# Mutating a minibinder against a Zoogloea phage tail assembly protein

The target was a phage tail assembly protein from Zoogloea, or possibly one domain of it.

Target sequence: MTATTNTTAGKAGSLTTVELDHPITRGETEIRSVQIRKPKAGDLRGVSLSDLFDMKADTVMAVLPRVSTPTLAPHEINQLEVADLFKFSVRLVAVLLPAEAQQEVTQLGLN

Its binding site was a mostly helical surface of hydrophobic side chains and several acidic ones, which a 63-residue minibinder met with helices 1 and 3.

Starting binder sequence: MSEEEVAAAVATAMVETIRLVKENEERAEEFAEWFGEEYGEEYGRILRGIIKLVRIIREMARQ

Structure prediction before any mutation:
């Protein structure tokens, strides 16, 4: 029996991590979770903010490679199960909110 | 209206929309519709996206 120690980044309010229901396979390894950082202006080049807030799939899929850690390749994004893509959509929109709005969303239970 | 004034209005409206949807989703929808008519349809779409986000988060938290 091995005790598990959770390592936390140490800050409440970060809306950064998506746990995949269907891990992405890369050779002998798997990606089980992906961090999403707040996009900067360059990450949104060619992207309509209203489409992104509407969670349009092609818009979300265009932004994901620019803001994901590990960086997801387009072919991996194209093969995501819909439920996992939806998780990315939610996290991506949440991190775009102004700081006060992010606090409101975090209080609702999005972590 | 200047670009800076619009940006400030949109940021304020995002916060207000979240607060309204916590209390009364119908009022949040009416606010988003009004804001879109006043400031432009794309901003109304953004606020409706936020209403959708809050609904999703609440549903996820219930599970």
């Amino acid at each position: 029996m091995t005790a598990t120690t959770n390592t936390t980044a140490g800050k409440a309010g970060s809306l950064t991590t998506v746990e995949l229901d269907h891990p992405i396979t890369r050779g002998e390894t798997e990606i089980r979770s992906v961090q999403i950082r707040k996009p900067k202006a360059g990450d949104l080049r060619g992207v309509s903010l209203s489409d992104l807030f509407d969670m349009k799939a092609d818009t979300v899929m265009a932004v994901l490679p620019r803001v994901s850690t590990p960086t997801l390749a387009p072919h991996e994004i194209n093969q995501l199960e819909v439920a996992d893509l939806f998780k990315f959509s939610v996290r991506l929109v949440a991190v775009l909110l102004p700081a006060e709005a992010q606090q409101e969303v975090t209080q609702l239970g999005l972590n | 209206m200047s670009e800076e004034e619009v940006a400030a209005a949109v940021a304020t409206a995002m916060v207000e929309t979240i607060r309204l949807v916590k209390e009364n989703e119908e009022r949040a929808e009416e606010f988003a519709e009004w804001f879109g008519e006043e400031y432009g349809e794309e901003y109304g779409r953004i606020l409706r996206g936020i209403i959708k986000l809050v609904r999703i988060i609440r549903e996820m938290a219930r599970q």

Binder helix 1 lay along target Pro98, Glu100, Ala101 and Glu104. Helix 3 covered target Phe53, Met55, Val90, Val105 and Leu108, and also reached target Asp51 and Asp54. All structures and binding effects described here were inferred by computation, not observed in experiments.

## M14H + R58F

When M14H + R58F was modelled, the complex was greatly destabilized relative to the start. Binder Met14 had rested against target Pro98, while binder Arg58 had grazed target Leu108. Polar histidine may have suited the proline surface poorly, but the mutant could not be placed reliably, leaving the cause open. The starting sequence remained the working design.

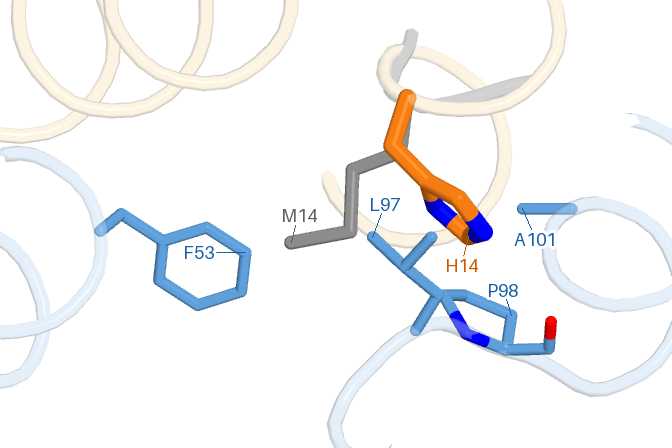
M14H is overlaid on the earlier pose near target Phe53, Leu97, Pro98 and Ala101, with the old side chain gray, the new one orange and target residues blue. The close-ups each come from a single predicted structure, whose polar contacts are dashed; the text goes by what most predictions agree on, which may be fewer bonds.

## R45L + L53A + R58V

The R45L + L53A + R58V mutant was predicted to be a far weaker binder, with no dependable placement, and was dropped. Binder Arg45 had formed salt bridges with target Asp51 and Asp54, and binder Leu53 had nestled against target Met55 and Val90. Alanine may have left that hydrophobic patch uncovered, although the three mutations could not be separated.

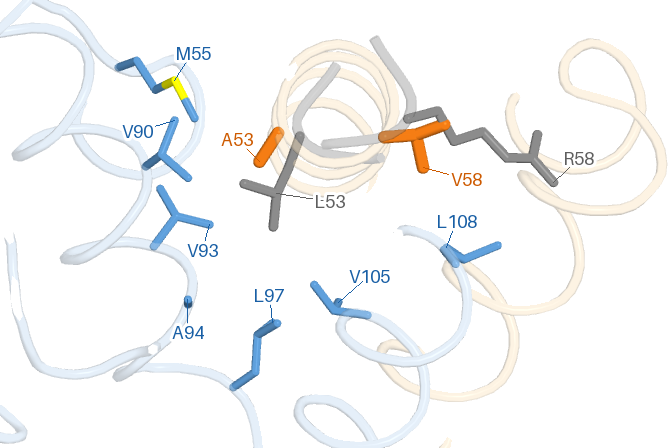
L53A and R58V are shown with target Met55, Val90, Leu97 and Leu108.

## A11S + R45L

Modelling A11S + R45L suggested better binding. Binder Leu45 still leaned on target Ser50, but gave up arginine's hydrogen bond to it and the salt bridges. It also removed a positive charge near target Lys56, which may have offset those losses. Binder position 11 only brushed target Pro98 before and after, so the contacts did not clearly explain the gain. This mutant became the working design.

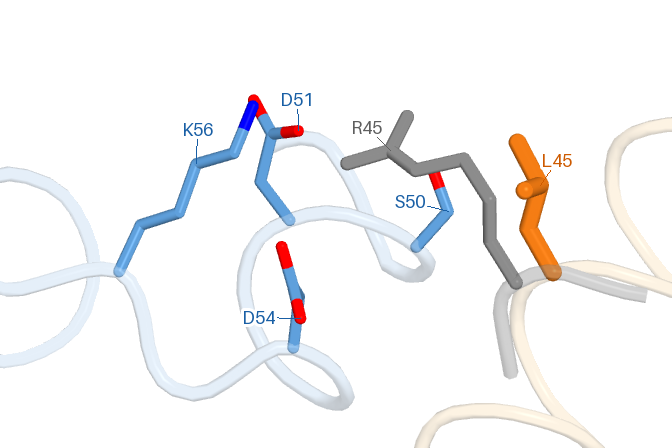
R45L is shown with target Ser50, Asp51, Asp54 and Lys56.

## T12A + L45K + I50V

The interface after T12A + L45K + I50V was predicted to be more stable, and all three mutations were kept. Binder position 12 had no lasting target contact, and binder Lys45 stayed against target Ser50, suggesting that positive charge there was acceptable after all. The shorter binder Val50 retained target Phe53 but lost target Leu97, while binder Leu53 gained target Ala94. Helix 3 may have settled more comfortably.

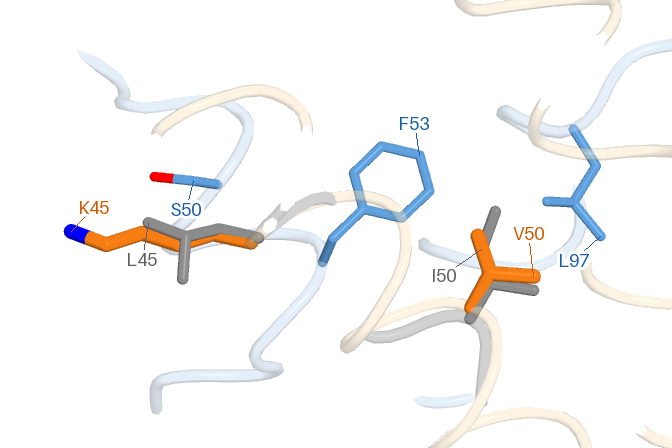
I50V and L45K are shown with target Ser50, Phe53 and Leu97.

## V50A + L53F

When V50A + L53F was modelled, the complex was strongly destabilized, and the pair was discarded. Binder Ala50 scarcely reached the ring of target Phe53. The binder's new phenylalanine kept leucine's target partners, Met55, Val90, Val93, Ala94 and Leu97, and added target Val105. More contact need not mean a better fit: the rigid ring may have crowded this patch, or alanine may have left a gap.

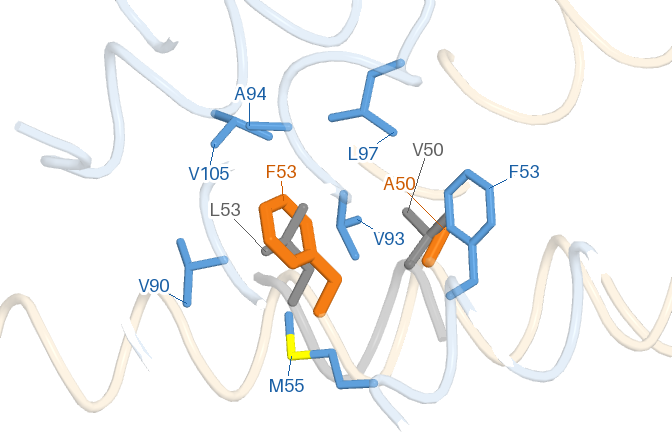
L53F and V50A are shown with target Phe53, Met55, Val90, Leu97 and Val105.

## G49A + V54A

The G49A + V54A mutant, modelled with the target, seemed a much weaker binder and was set aside. Binder Ala49 pressed on target Phe53, which glycine had only skimmed, while binder Ala54 largely withdrew from target Leu108. Binder Met14, Lys45 and Ile46 also lost contacts. The added methyl group may have displaced helix 3, or the trimmed valine may have been needed.

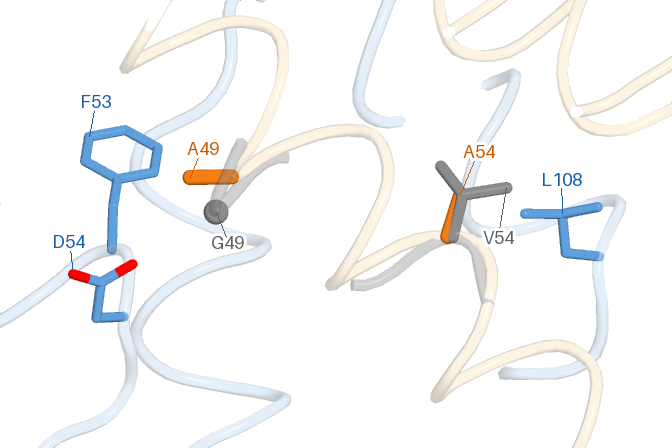
G49A and V54A are shown with target Phe53, Asp54 and Leu108.

## L53V + A61E

Evaluating L53V + A61E predicted far poorer binding and gave no trustworthy arrangement, so neither was kept. Valine is shorter than leucine and branches nearer the backbone, so it may have underfilled the patch around target Val90. Glutamate at binder position 61 also put a charge where alanine had grazed hydrophobic target Leu108.

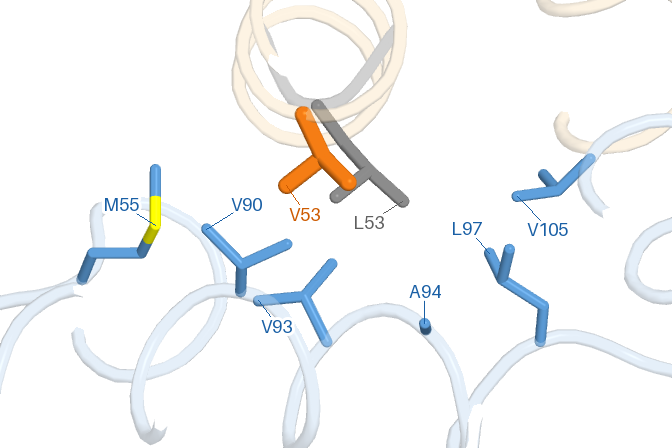
L53V is shown with target Met55, Val90, Val93, Ala94, Leu97 and Val105.

## I18V + I57V

After I18V + I57V, the computed interface was more stable. Binder Val18 traded target Ala101 and Glu104 for target Val105, a good hydrophobic match. Binder Val57 retained target Val105, Leu108 and Leu110 and added target Gly109. Binder Met14 and Val50 now reached target Leu97, and binder Arg58 settled onto target Leu108. Removing a carbon from each isoleucine may have let both helices sit closer. This became the working design.

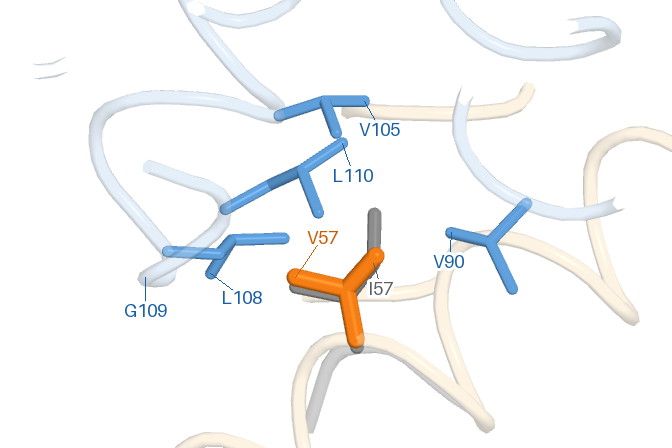
I57V is shown with target Val90, Val105, Leu108, Gly109 and Leu110.

## V18F + R19Y

When V18F + R19Y was modelled, the complex was sharply destabilized, and the working design stood. Binder Phe18 spread beyond target Val105 onto target Glu104 and Leu108, while binder Tyr19 forfeited arginine's salt bridges to target Glu100 and Glu104. Neighbouring helix 1 residues lost contacts too. Both excess bulk and lost charge pairing were plausible causes.

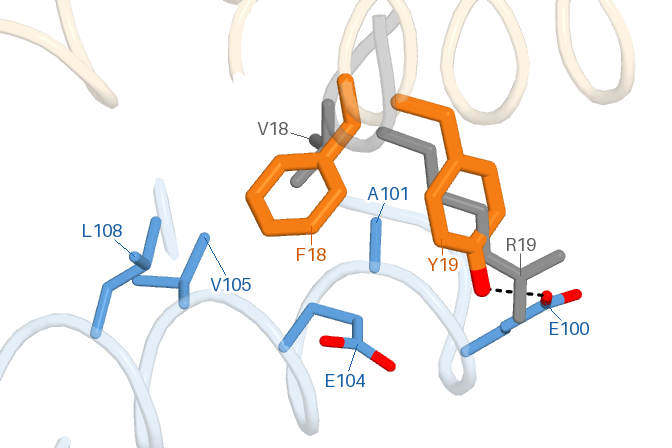
V18F and R19Y are shown with target Glu100, Glu104, Val105 and Leu108.

## V15W + L53W + V57M

The V15W + L53W + V57M mutant was predicted to bind far more weakly and was rejected. All three mutations enlarged side chains already in contact, including binder Val15 against target Pro98 and Glu100. Overcrowding seemed likely, but no reliable bound structure emerged to show it.

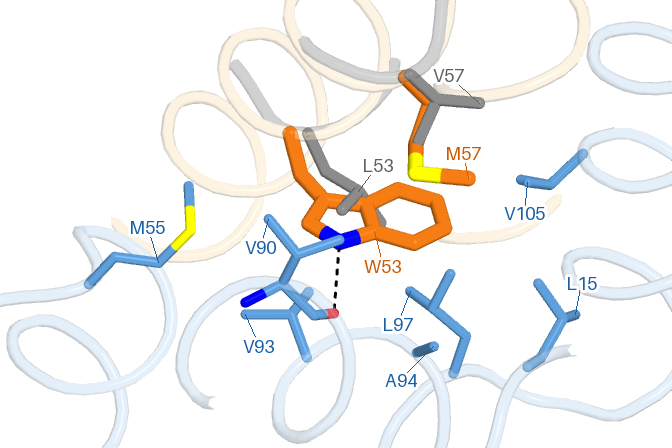
L53W and V57M are shown with target Leu15, Met55, Val90, Leu97 and Val105.

## E33R + I51T + R58K

Modelling E33R + I51T + R58K suggested essentially unchanged binding, so the working design stayed. Binder positions 33 and 51 had no persistent target partners in either form. Binder Lys58 lay against target Leu108 as arginine had, probably because both side chains offer a long hydrocarbon stem.

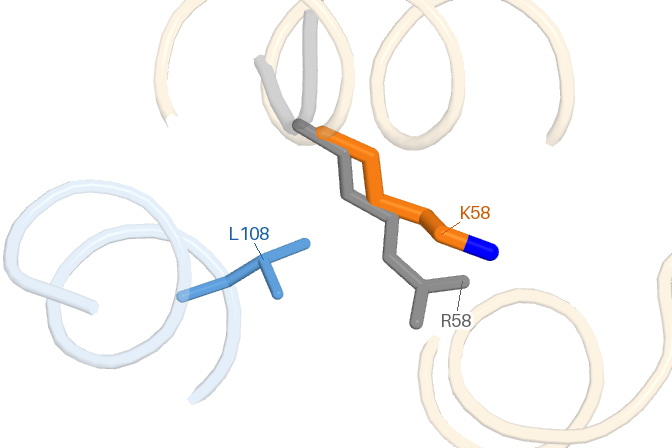
R58K is shown with target Leu108.

## V6I + E23D + R48A

The interface after V6I + E23D + R48A was predicted to be about as stable as before, and the mutations were not adopted. None of these binder positions engaged the target consistently before or after, which fitted the neutral result.

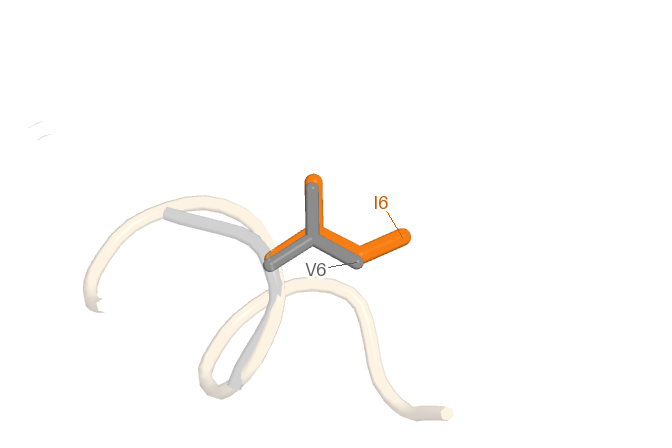
V6I is shown, with no target residue near enough to draw.

## V57A + R58N

When V57A + R58N was modelled, the complex was destabilized, and the pair was dropped. Binder Ala57 held target Leu108 and Leu110 but lost target Val105 and Gly109, and binder Asn58 hardly reached target Leu108. Shortening both residues probably uncovered hydrophobic surface, and new contacts from binder Lys52, Ile56 and Met60 apparently did not compensate.

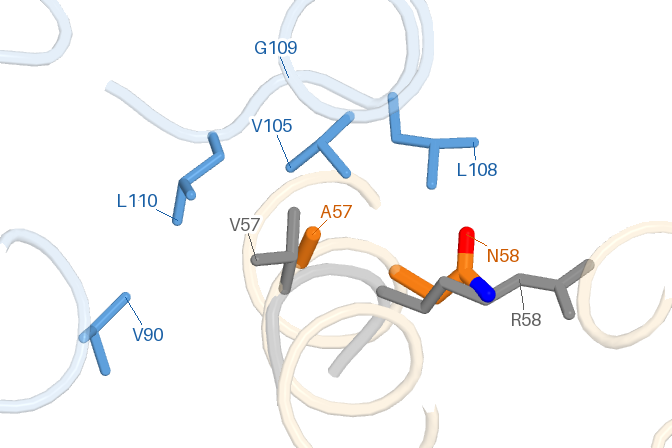
V57A and R58N are shown with target Val105, Leu108, Gly109 and Leu110.

## R58K + M60Q

The R58K + M60Q mutant, modelled in complex, seemed little different as a binder and was not carried forward. Lysine again preserved the contact with target Leu108. Binder Gln60 just brushed target Phe86, where methionine had had no steady partner, so little changed at the interface.

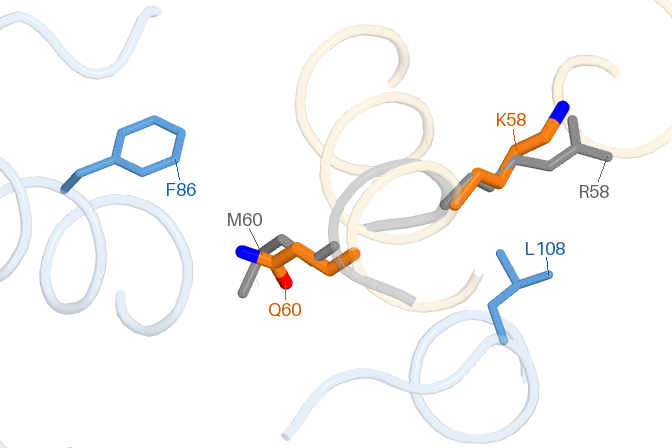
R58K and M60Q are shown with target Phe86 and Leu108.

## K22Q + K52N

Evaluating K22Q + K52N predicted roughly unchanged binding, and the working design was retained. Binder Gln22 replaced a salt bridge to target Glu104 with a hydrogen bond and stayed on target Leu108. Binder Asn52 lost both the salt bridge to target Asp54 and the hydrogen bond to its backbone. These charge pairs may have contributed little, as often happens where water competes for them.

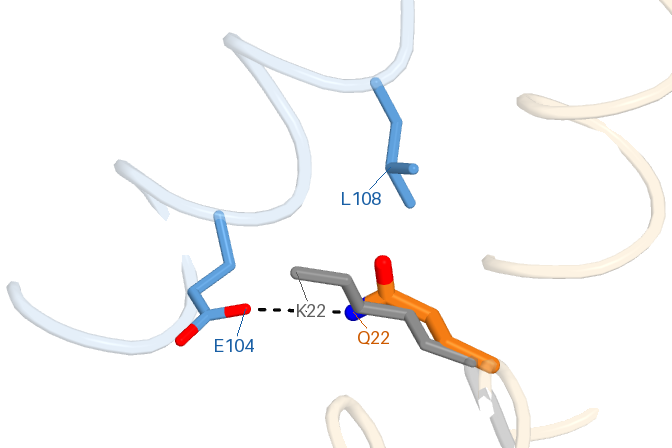
K22Q is shown with target Glu104 and Leu108.

## A13G + F31Y

After A13G + F31Y, the computed interface was about as stable as before, and neither mutation was kept. Neither binder position made sustained target contact in either form. Glycine can loosen a helix, but no net cost appeared in this pair.

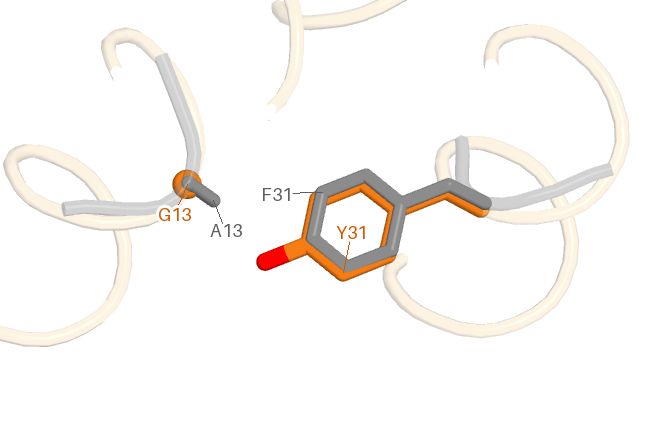
A13G and F31Y are shown, with no target residue within drawing range.

## I46A + R58L

When I46A + R58L was modelled, the complex was greatly destabilized, and the mutant was discarded. Binder Ile46 had spanned target Leu49, Ser50 and Phe53, whereas alanine reached only the last. Binder Leu58 maintained contact with target Leu108. Lost packing at binder position 46 was therefore the likelier cause, though it was not isolated.

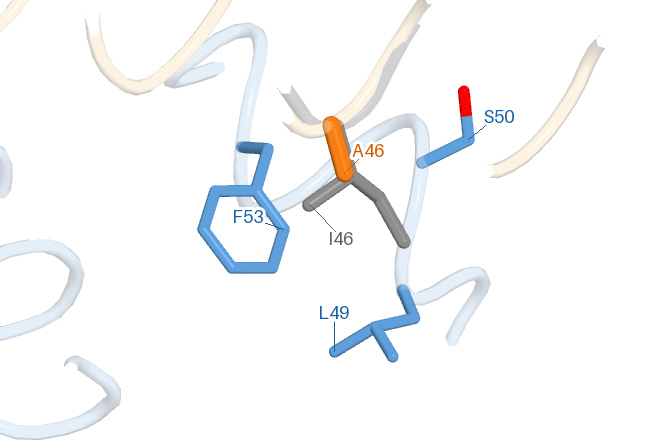
I46A is shown with target Leu49, Ser50 and Phe53.

## S11I + K52R

The S11I + K52R mutant was predicted to be a much weaker binder and was set aside. Binder Ile11 pressed against target Pro98, which serine had only grazed. Binder Arg52 kept the salt bridge to target Asp54, but its hydrogen bond moved to the backbone of target Phe53. Binder Met14, Lys45 and Leu53 lost target Leu97, Ser50 and Met55, respectively, suggesting that one or both larger side chains had shifted the binder.

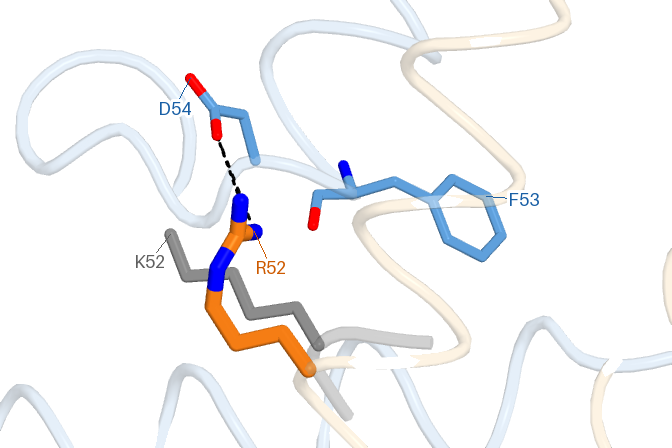
K52R is shown with target Phe53 and Asp54.

## V15A + V57A

Modelling V15A + V57A suggested poorer binding, so neither was adopted. Binder Ala15 lost target Pro98, and binder Ala57 retained only target Leu110. Binder Arg19 also lost its salt bridge to target Glu100, and binder Arg58 slipped off target Leu108. Both mutants containing V57A fared worse, hinting that alanine was too small there, although it was never tested alone.

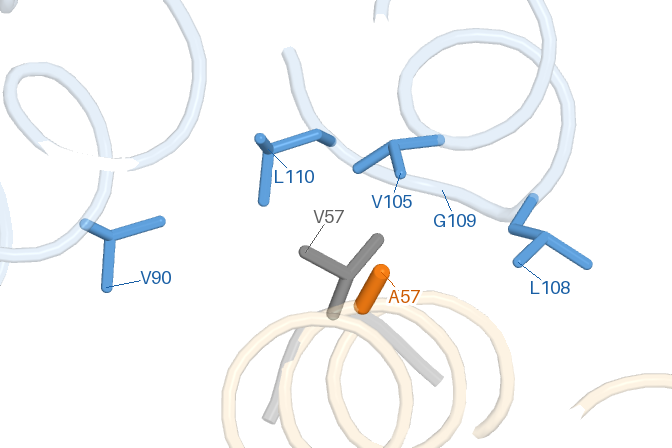
V57A is shown with target Val90, Val105, Leu108, Gly109 and Leu110.

## The final design and what the target favored

The best design was the one reached with I18V + I57V. It carried A11S + T12A + I18V + R45K + I50V + I57V relative to the start and was predicted to bind far better, with a confidently modelled interface.

Final binder sequence: MSEEEVAAAVSAAMVETVRLVKENEERAEEFAEWFGEEYGEEYGKILRGVIKLVRIVREMARQ

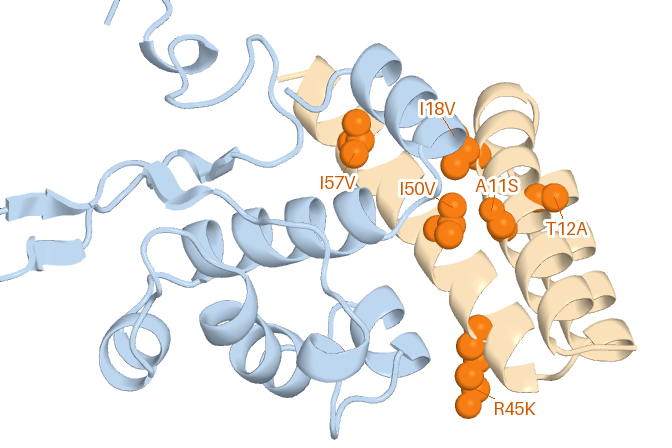
The final complex is shown with the target pale blue, the binder pale orange and the side chains that differ from the start as orange spheres.

Because mutations always came in groups, preferences at single positions remained inferences. On binder helix 3, the predictions favored medium-sized aliphatic side chains: Leu53 in the patch around target Met55, Val90 and Leu97, Ile46 and Val50 against target Phe53, and Val57 beside target Val105 and Leu108. They also favored keeping binder Gly49 and Val54. On binder helix 1, they favored Met14 and Val15 over target Pro98, Val18 against target Val105, a small residue at position 11, and Arg19 facing target Glu100 and Glu104.

Other salt bridges, from binder positions 22, 45 and 52, appeared dispensable, and either arginine or lysine served at binder position 58. The predictions argued against aromatic replacements at binder positions 14, 15, 18, 19 and 53, and against trimming the binder's hydrophobic contact residues to alanine. Above all, they favored nonpolar side chains large enough to cover this surface without crowding it.